# Substitutions in a minibinder against an invasion associated locus B family protein

The target is an invasion associated locus B family protein from Hyphomicrobiales.

Target sequence: MIPRAILLLAPALALQTTAVPAKDGLSWGVRQDADGIVVAYEVPQTDDQRLFFSCDFASKSLTVRVPFFKEGMKDNAPTTAKLSSSGGQADLPMKLISDEMGNHFEATTTLTPALQAVLRKGQSLTLRVEGETQSFPLAGGQKGFAMMAQRCGG

Starting binder sequence: GPSSITVKLFIYDPRKGISESQKLVVDFEHFEEGYNFIAEVYRQSRSRNRREMLAKLLARLEREYEKWLRSQ

Co-folded model of the target and the binder:
Amino acid sequence: MIPRAILLLAPALALQTTAVPAKDGLSWGVRQDADGIVVAYEVPQTDDQRLFFSCDFASKSLTVRVPFFKEGMKDNAPTTAKLSSSGGQADLPMKLISDEMGNHFEATTTLTPALQAVLRKGQSLTLRVEGETQSFPLAGGQKGFAMMAQRCGG
Amino acid sequence: GPSSITVKLFIYDPRKGISESQKLVVDFEHFEEGYNFIAEVYRQSRSRNRREMLAKLLARLEREYEKWLRSQ
């Protein structure tokens, strides 16, 4: 139970809590098998994946997913997300996928050198799409992205 | 009318960390089995977006089942 001291911070903390990266059970997970590797910022062992990267080793296809909700967007609506860090920036052409599991943007692309640099350098990763900005700590993710680059980097 | 509805669900696999698309046939003669499976996917989900879409699916299934019952 969070006591009264949080209420003294609650007006600013509610704003401050929404302004800092979500940290409640979230971490980078890495899973690899013979066919591919997944690196995702998530609540472990759940479907709450806030940023998801999956690479198929045979095709080198990289799938990127990010949950997104905005009223009035239509299935398959195209957009461009921008990922950035101290390692640079990369544009991801994406589409809105709206189905029974929920709304998310999805890109199918490759793990380019530019994207590798964005994912491996710096302390935070910023995603901007449709006028919204989210930040993710890179701590805990660098090893997984390095593993992904080894098998899927071009 | 039709005696079943086919739905497409992304089912999360915690071992692989991915969701995979699966088709589920909800047979109105055995409605509770399909409905309860989807309701359990709803209850286990931690994703607000997935829960919202699954709630809409469950409501649709209820409406279609009621239509089918009236047509019997």
């Amino acid at each position: 139970m969070i006591p009264r001291a949080i209420l003294l911070l609650a007006p600013a903390l509610a704003l401050q809590t929404t302004a800092v990266p979500a940290k409640d059970g979230l971490s980078w997970g890495v899973r690899q098998d013979a066919d591919g590797i997944v690196v995702a910022y998530e609540v472990p062992q759940t479907d709450d994946q806030r940023l998801f990267f999956s690479c198929d080793f045979a095709s080198k296809s990289l799938t990127v997913r990010v949950p997104f909700f905005k009223e009035g967007m239509k299935d398959n609506a195209p957009t461009t997300a921008k990922l950035s860090s101290s390692g640079g920036q990369a544009d991801l052409p994406m589409k809105l996928i709206s189905d029974e599991m929920g709304n998310h943007f999805e890109a199918t692309t490759t793990l380019t050198p530019a994207l590798q640099a964005v994912l491996r350098k710096g302390q935070s990763l910023t995603l901007r799409v449709e006028g919204e900005t989210q930040s993710f700590p890179l701590a805990g993710g660098q090893k997984g992205f390095a593993m992904m680059a080894q098998r899927c980097g071009g | 009318g039709p005696s079943s509805i086919t739905v497409k669900l992304f089912i999360y696999d915690p071992r692989k960390g991915i969701s995979e698309s699966q088709k589920l046939v909800v047979d109105f003669e055995h409605f509770e089995e399909g409905y309860n499976f989807i309701a359990e996917v709803y209850r286990q989900s931690r994703s607000r977006n997935r829960r919202e879409m699954l709630a809409k699916l469950l409501a649709r299934l209820e409406r279609e089942y009621e239509k089918w019952l009236r047509s019997q």

All structures and effects on binding reported here come from computation, not from experiment.

## 1. Leu54→Lys

Engineered into the starting design, Leu54→Lys is predicted to loosen binding. Leu54, in the binder's second helix, has no stable target contact, yet the lysine candidate cannot be placed reliably on the target. Contacts do not explain the loss, although a charge may disturb the helix's hydrophobic packing. The starting sequence remains the working design.

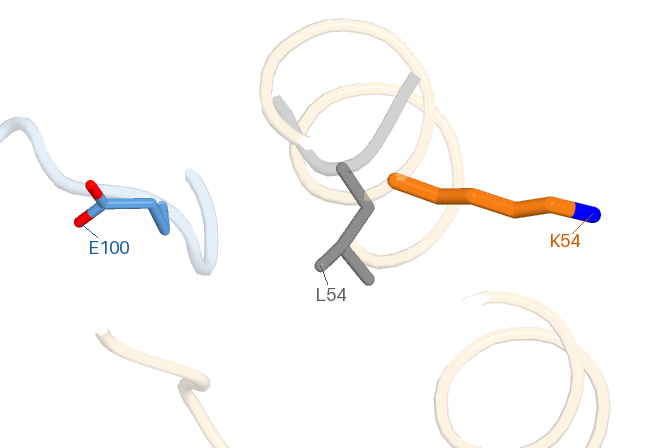
Leu54→Lys overlaid on the earlier pose, with the old side chain in gray, the new one in orange and target Glu100 in blue. Here and below, any dashes link polar atoms that lie close in one sampled model; only those that persist from model to model count as bonds in the text.

## 2. Lys16→Ala/Arg50→Glu

For predicted binding, Lys16→Ala/Arg50→Glu is detrimental. In the working design, the backbone of binder Lys16 hydrogen-bonds to target Arg31, and binder Arg50 forms a salt bridge with target Asp47. The candidate has no dependable pose and is dropped. Glutamate plausibly repels Asp47, but neither substitution is tested alone.

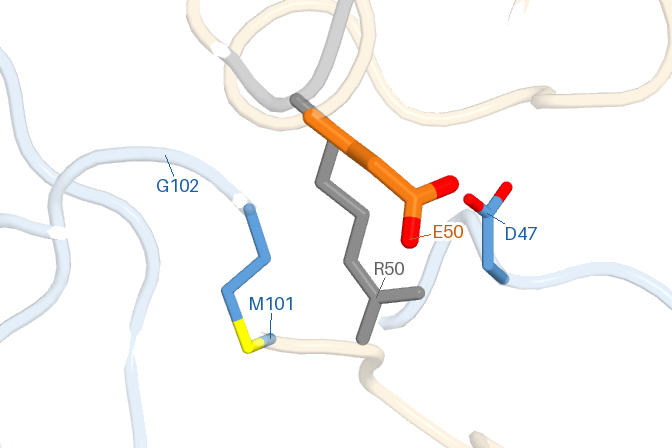
Arg50→Glu overlaid on the earlier pose, with target Asp47, Met101 and Gly102.

## 3. Arg50→Phe

With Arg50→Phe in place, the target is expected to be engaged worse than by the working design, which is retained. Phenylalanine offers bulk but cannot reproduce arginine's salt bridge to target Asp47, and the pose becomes uncertain. This suggests that the positive charge matters.

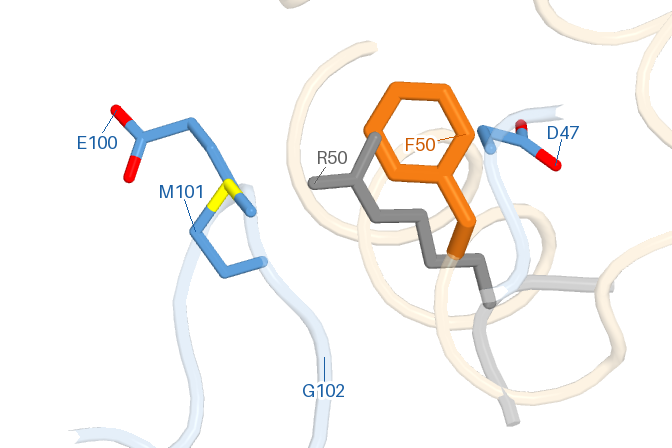
Arg50→Phe with target Asp47, Glu100, Met101 and Gly102.

## 4. Pro14→Thr

Relative to the working design, Pro14→Thr is predicted to benefit binding. Neither residue makes a persistent target contact from this binder loop, so contacts do not account for the gain. Removing proline's backbone constraint may let the adjoining strands settle more favorably. Thr14 is carried forward.

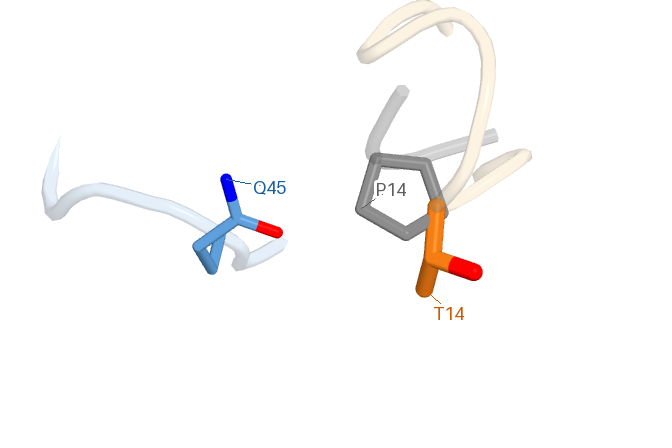
Pro14→Thr with target Gln45.

## 5. Lys8→Arg

Adding Lys8→Arg to the binder is expected to make binding much weaker. Lys8, on the binder's first strand, only grazes target Asp99, Glu100 and Met101. Arginine keeps the charge but yields no reliable pose, so positive charge alone appears insufficient beside this acidic stretch. Such light contacts leave the size of the loss unexplained, and Lys8 stays.

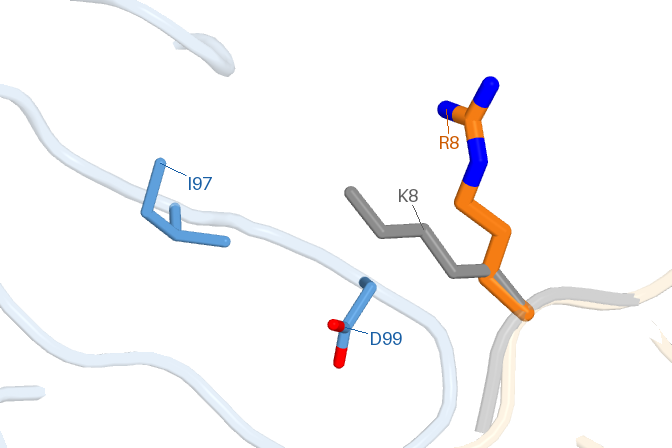
Lys8→Arg overlaid on the earlier pose, with target Ile97 and Asp99.

## 6. Lys8→Ser/Ile11→Val

Introduced into the working design, Lys8→Ser/Ile11→Val loosens modelled binding. Both substitutions shorten first-strand side chains at the fringe of the interface, where binder Lys8 brushes target residues 99 to 101 and binder Ile11 brushes target Met101. The candidate's placement is uncertain, the loss cannot be divided between the changes, and neither is kept.

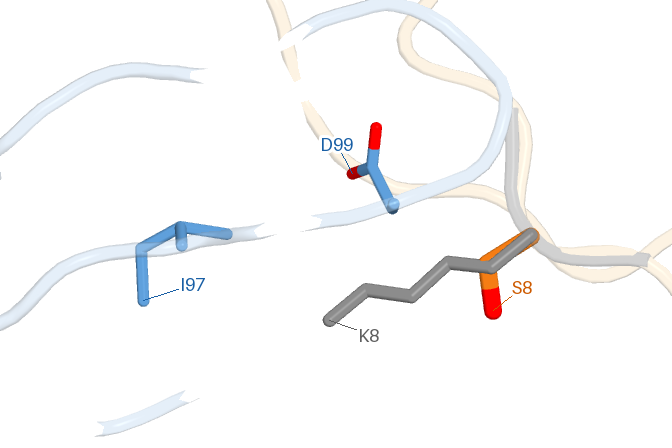
Lys8→Ser overlaid on the earlier pose, with target Ile97 and Asp99.

## 7. Ser19→Gln

For binding to the target, Ser19→Gln is computed to be detrimental. Ser19, on the binder's second strand, hydrogen-bonds through its backbone to target Arg65. Glutamine could in principle keep that bond, but no well-defined complex emerges. A long, flexible polar side chain may suit the site poorly, and the candidate is set aside.

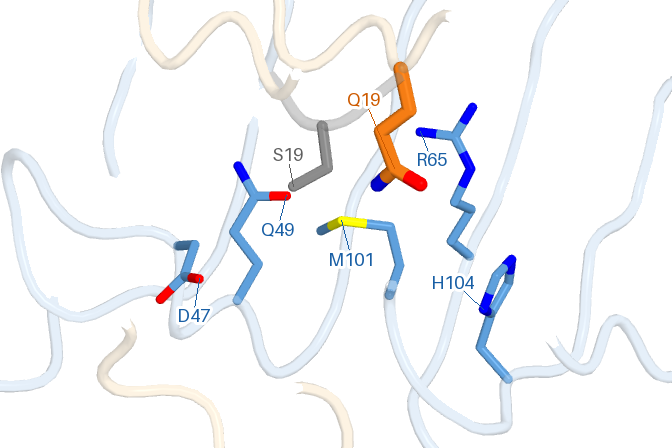
Ser19→Gln with target Asp47, Gln49, Arg65, Met101 and His104.

## 8. Tyr12→Leu/Ser47→Arg

With Tyr12→Leu/Ser47→Arg in place, predicted engagement is far worse than for the working design. Binder Tyr12 lies against target Gln45, Thr46 and Asp47, while the backbone of binder Ser47 hydrogen-bonds to that same aspartate. The candidate cannot be positioned with confidence and is discarded. Losing the aromatic ring, crowding this target loop with arginine, or both could be responsible.

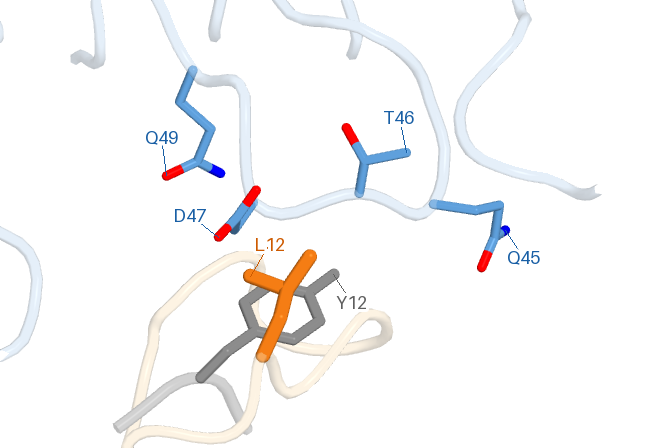
Tyr12→Leu with target Gln45, Thr46, Asp47 and Gln49.

## 9. Arg46→Glu

Relative to the working design, Arg46→Glu is predicted to be strongly detrimental to binding. Binder Arg46 rests on target Thr46 and makes a backbone hydrogen bond to target Asp47. Glutamate gives no trustworthy pose, possibly because it brings negative charge toward target Asp47 and Asp48. Arg46 is retained.

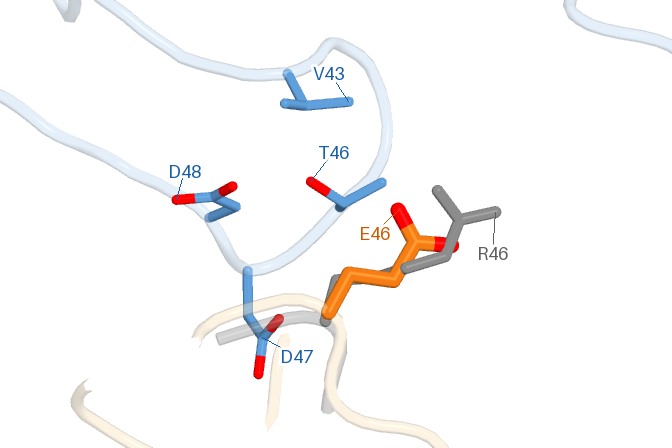
Arg46→Glu with target Val43, Thr46, Asp47 and Asp48.

## 10. Ile11→Val

Adding Ile11→Val alone is expected to make binding weaker. Binder Ile11 has only marginal contact with target Met101, yet trimming a single carbon leaves the pose unresolved, perhaps by altering the binder's own packing. Ile11 stays. The loss with Lys8→Ser/Ile11→Val therefore need not arise from the serine.

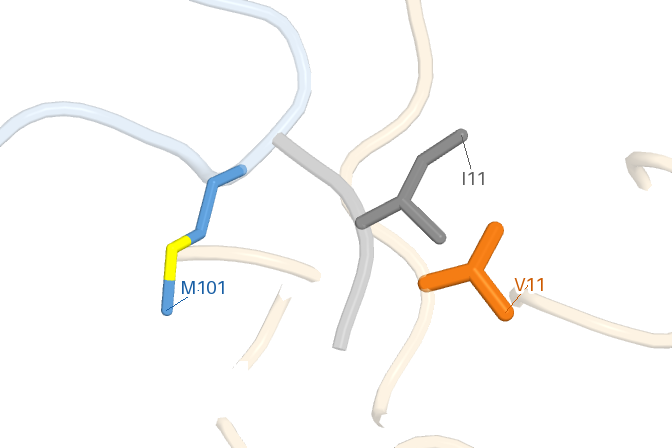
Ile11→Val with target Met101.

## 11. Ser19→Phe

Engineered into the working design, Ser19→Phe greatly tightens predicted binding. The serine's backbone hydrogen bond to target Arg65 gives way to packing against target Asp47 and Met101. A flat, rigid ring may supply a contact surface that neither serine nor glutamine offers.

Nearby, binder Tyr12 leaves target Gln45 and gains packing and a hydrogen bond with target Gln49. Binder Phe10 exchanges target His104 for Glu100, and binder Lys16 loses its backbone bond to target Arg31. Phe19 is carried forward.

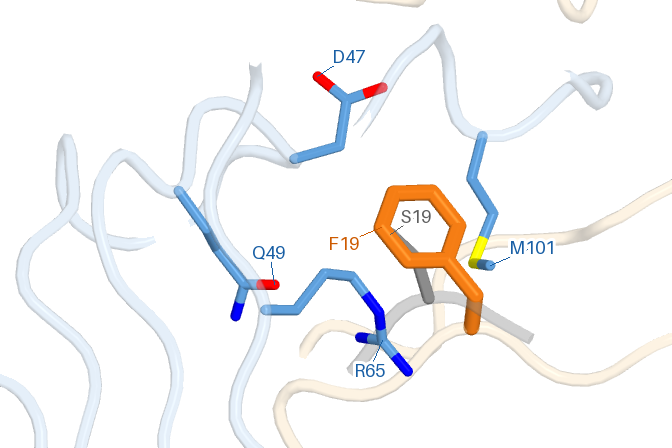
Ser19→Phe with target Asp47, Gln49, Arg65 and Met101.

## 12. Ser47→Val/Met53→Asn

For modelled binding, Ser47→Val/Met53→Asn is beneficial. At binder position 47, a backbone hydrogen bond to target Asp47 is replaced by valine packing against target Asp47, Asp48 and Phe69. Binder Met53 lies on target Ser98, Asp99 and Gly102, whereas Asn53 rests against target Met101 and hydrogen-bonds to its backbone.

The pose also shifts. Binder Val7 now meets target Glu100, and binder Lys8 contacts target Asp99 and hydrogen-bonds to the backbone of target Ser98. Binder Phe10 leaves target Glu100 and Met101, and binder Tyr12 loses its bond to the backbone of target Thr46. The new contacts apparently outweigh the lost ones, although neither substitution can be credited alone. Both enter the working design.

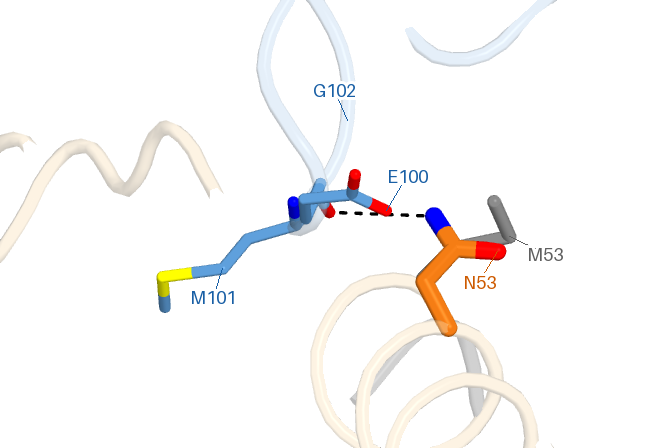
Met53→Asn, with the old binder overlaid on the new pose beside target Glu100, Met101 and Gly102.

## 13. Phe10→Tyr

With Phe10→Tyr in place, the target is predicted to be engaged far worse. In the working design, binder Phe10 sits against target Arg65, Asp99 and His104, whereas tyrosine contacts target Met101 instead. The site seems unable to accommodate the added hydroxyl, for lack of either room or a hydrogen-bond partner. Phe10 stays.

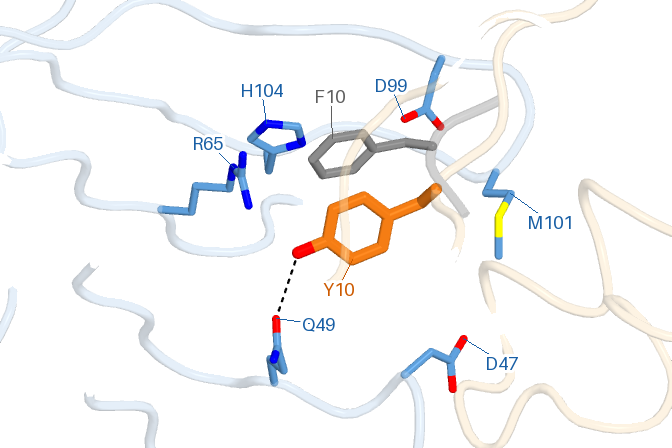
Phe10→Tyr with target Asp47, Gln49, Arg65, Asp99, Met101 and His104.

## 14. Leu57→Ile/Arg60→Lys

Relative to the working design, Leu57→Ile/Arg60→Lys is expected to be highly detrimental to binding. Binder Leu57 packs against target Glu100, and binder Arg60 forms a salt bridge with it. Ile57 scarcely reaches that glutamate, and Lys60 holds no lasting target contact.

Binder Val7 and Lys8 also lose contacts with target residues 98 to 100, while binder Phe10 gains target Met101 and binder Asn53 bonds to the backbone of target Asp99. Shape and reach around Glu100 appear important, although the two effects are not separated. The pair is dropped.

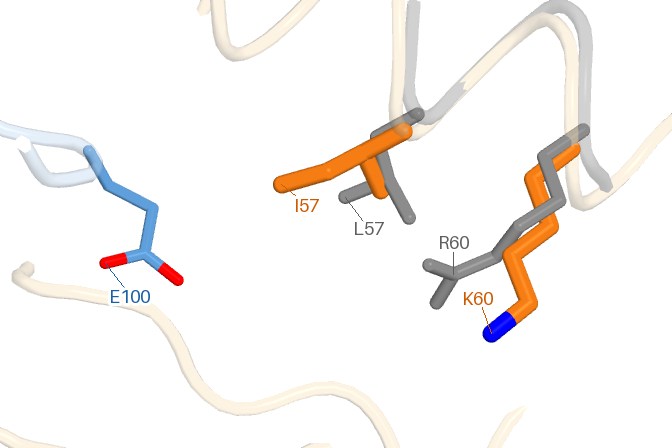
Leu57→Ile/Arg60→Lys, with the old binder overlaid on the new pose beside target Glu100.

## 15. Phe19→His

Adding Phe19→His is expected to leave binding about the same. Binder Phe19 now lies against target Asp47 and Gln49. Histidine keeps the Asp47 contact, gives up Gln49 and makes a backbone hydrogen bond to target Arg65. This supports the inference that a flat ring matters more here than hydrophobicity. The working design keeps Phe19.

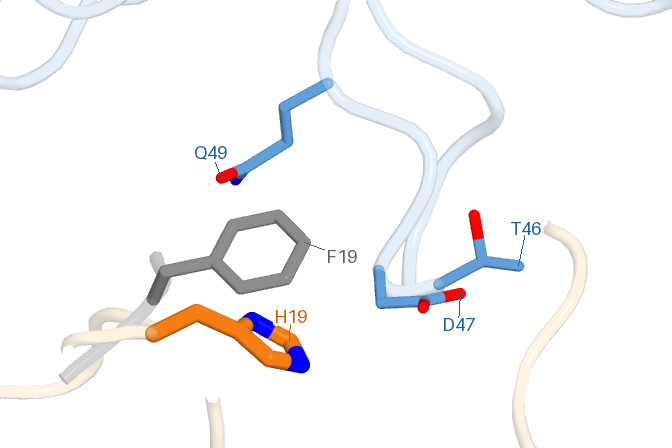
Phe19→His, with the old binder overlaid on the new pose beside target Thr46, Asp47 and Gln49.

## 16. Phe10→Val

Built into the working design, Phe10→Val sharply loosens computed binding. Like tyrosine, valine contacts target Met101 in place of Arg65, Asp99 and His104. Binder Lys8 loses its hydrogen bonds to target Ser98 and Glu100, and binder Val47 leaves target Phe69. New bonds from binder Asn53 to target Asp99 and Asn103 do not compensate. Losses with both a larger and a smaller residue suggest a close fit for Phe10, which is retained.

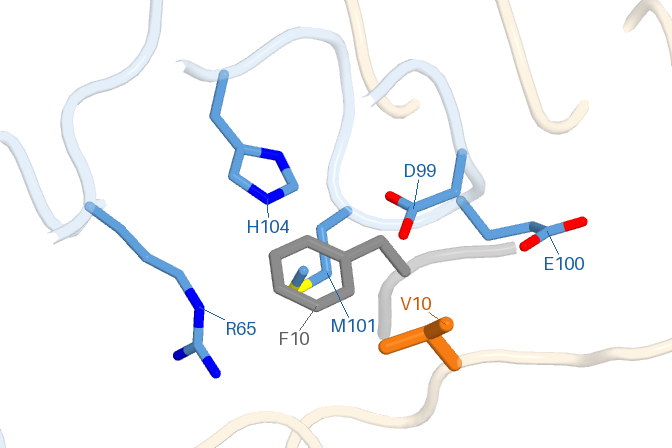
Phe10→Val with target Arg65, Asp99, Glu100, Met101 and His104.

## 17. Val47→Asp

For predicted binding, Val47→Asp is severely detrimental. Binder Val47 lies against target Asp47, Asp48 and Phe69. The new aspartate still touches Phe69 but places its negative charge near target Asp48, and binder Arg50 loses its salt bridge to target Asp47. Repulsion from this acidic loop is the probable cause, and Val47 stays.

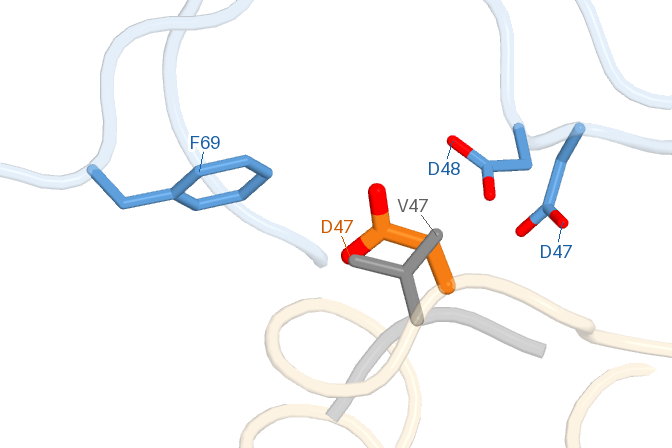
Binder Val47→Asp with target Asp47, Asp48 and Phe69.

## 18. Asn53→Arg

With Asn53→Arg in place, modelled engagement is about as good as for the working design. Arginine gives up the hydrogen bond to the backbone of target Met101 but still packs there, adding contact with target Gly102 and a salt bridge to target Glu71. The exchange appears roughly even, and Asn53 is kept.

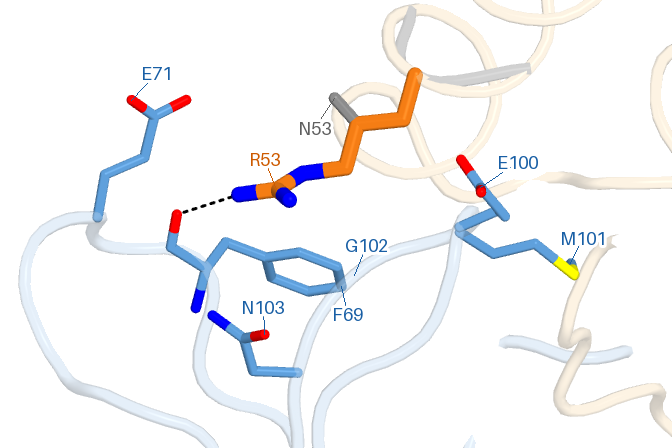
Asn53→Arg with target Phe69, Glu71, Glu100, Met101, Gly102 and Asn103.

## 19. Val47→Thr/Arg50→Thr

Relative to the working design, Val47→Thr/Arg50→Thr is predicted to be very detrimental to binding. Binder Arg50 holds target Asp47 through a salt bridge and a hydrogen bond to its backbone, and lies against target Phe69 and Met101. Threonine lacks that reach and charge, while at binder position 47 it makes valine's packing surface more polar. No reliable pose results, and the pair is discarded. The Arg50→Phe result implicates the lost arginine, but Thr47 may also contribute.

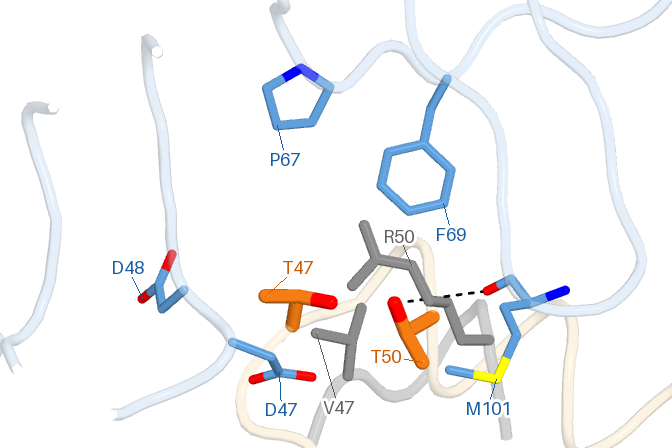
Val47→Thr/Arg50→Thr with target Asp47, Asp48, Pro67, Phe69 and Met101.

## Final design and target preferences

The best design carries Pro14→Thr/Ser19→Phe/Ser47→Val/Met53→Asn. Its interface is modelled with confidence, and it is predicted to bind far better than the starting design.

Final binder sequence: GPSSITVKLFIYDTRKGIFESQKLVVDFEHFEEGYNFIAEVYRQSRVRNRRENLAKLLARLEREYEKWLRSQ

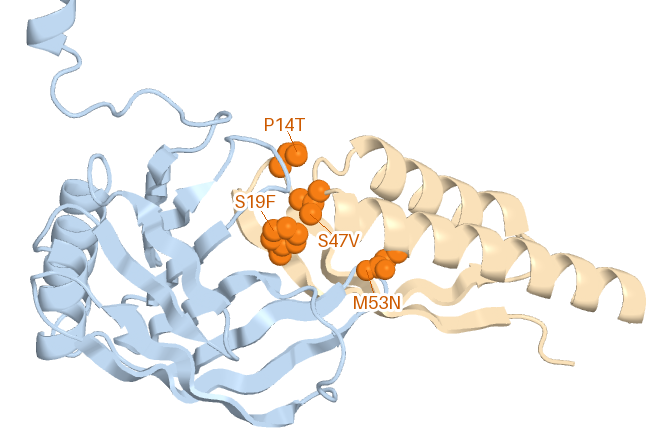
The final complex, with the target in pale blue, the binder in pale orange and the side chains that differ from the start as orange spheres.

The predictions favor a binder that grips two acidic stretches of the target. At the first, the loop from Gln45 to Gln49, they favor arginine at binder positions 46 and 50, with the latter bridging to target Asp47. They also favor aromatic packing there, from phenylalanine or histidine at binder position 19. Binder Tyr12 and Val47 complete this surface, although their support comes partly from paired substitutions.

Along the second stretch, target Ser98 to His104, the favored binder has Phe10 fitted against target Arg65, Asp99 and His104, and Lys8 bonded to the target backbone. Binder Leu57 and Arg60 give target Glu100 nonpolar packing and a countercharge, while either asparagine or arginine at binder position 53 serves beside target Met101. Threonine is preferred to proline at binder position 14, and binder Ile11 and Leu54 are best kept, with Leu54 contacting target Met101 in the final complex.

The predictions disfavor acidic residues facing target Asp47 and Asp48, and glutamine at binder position 19. They also caution against treating similar side chains as interchangeable, since Lys8→Arg, Phe10→Tyr, Ile11→Val and Leu57→Ile/Arg60→Lys all weaken modelled binding.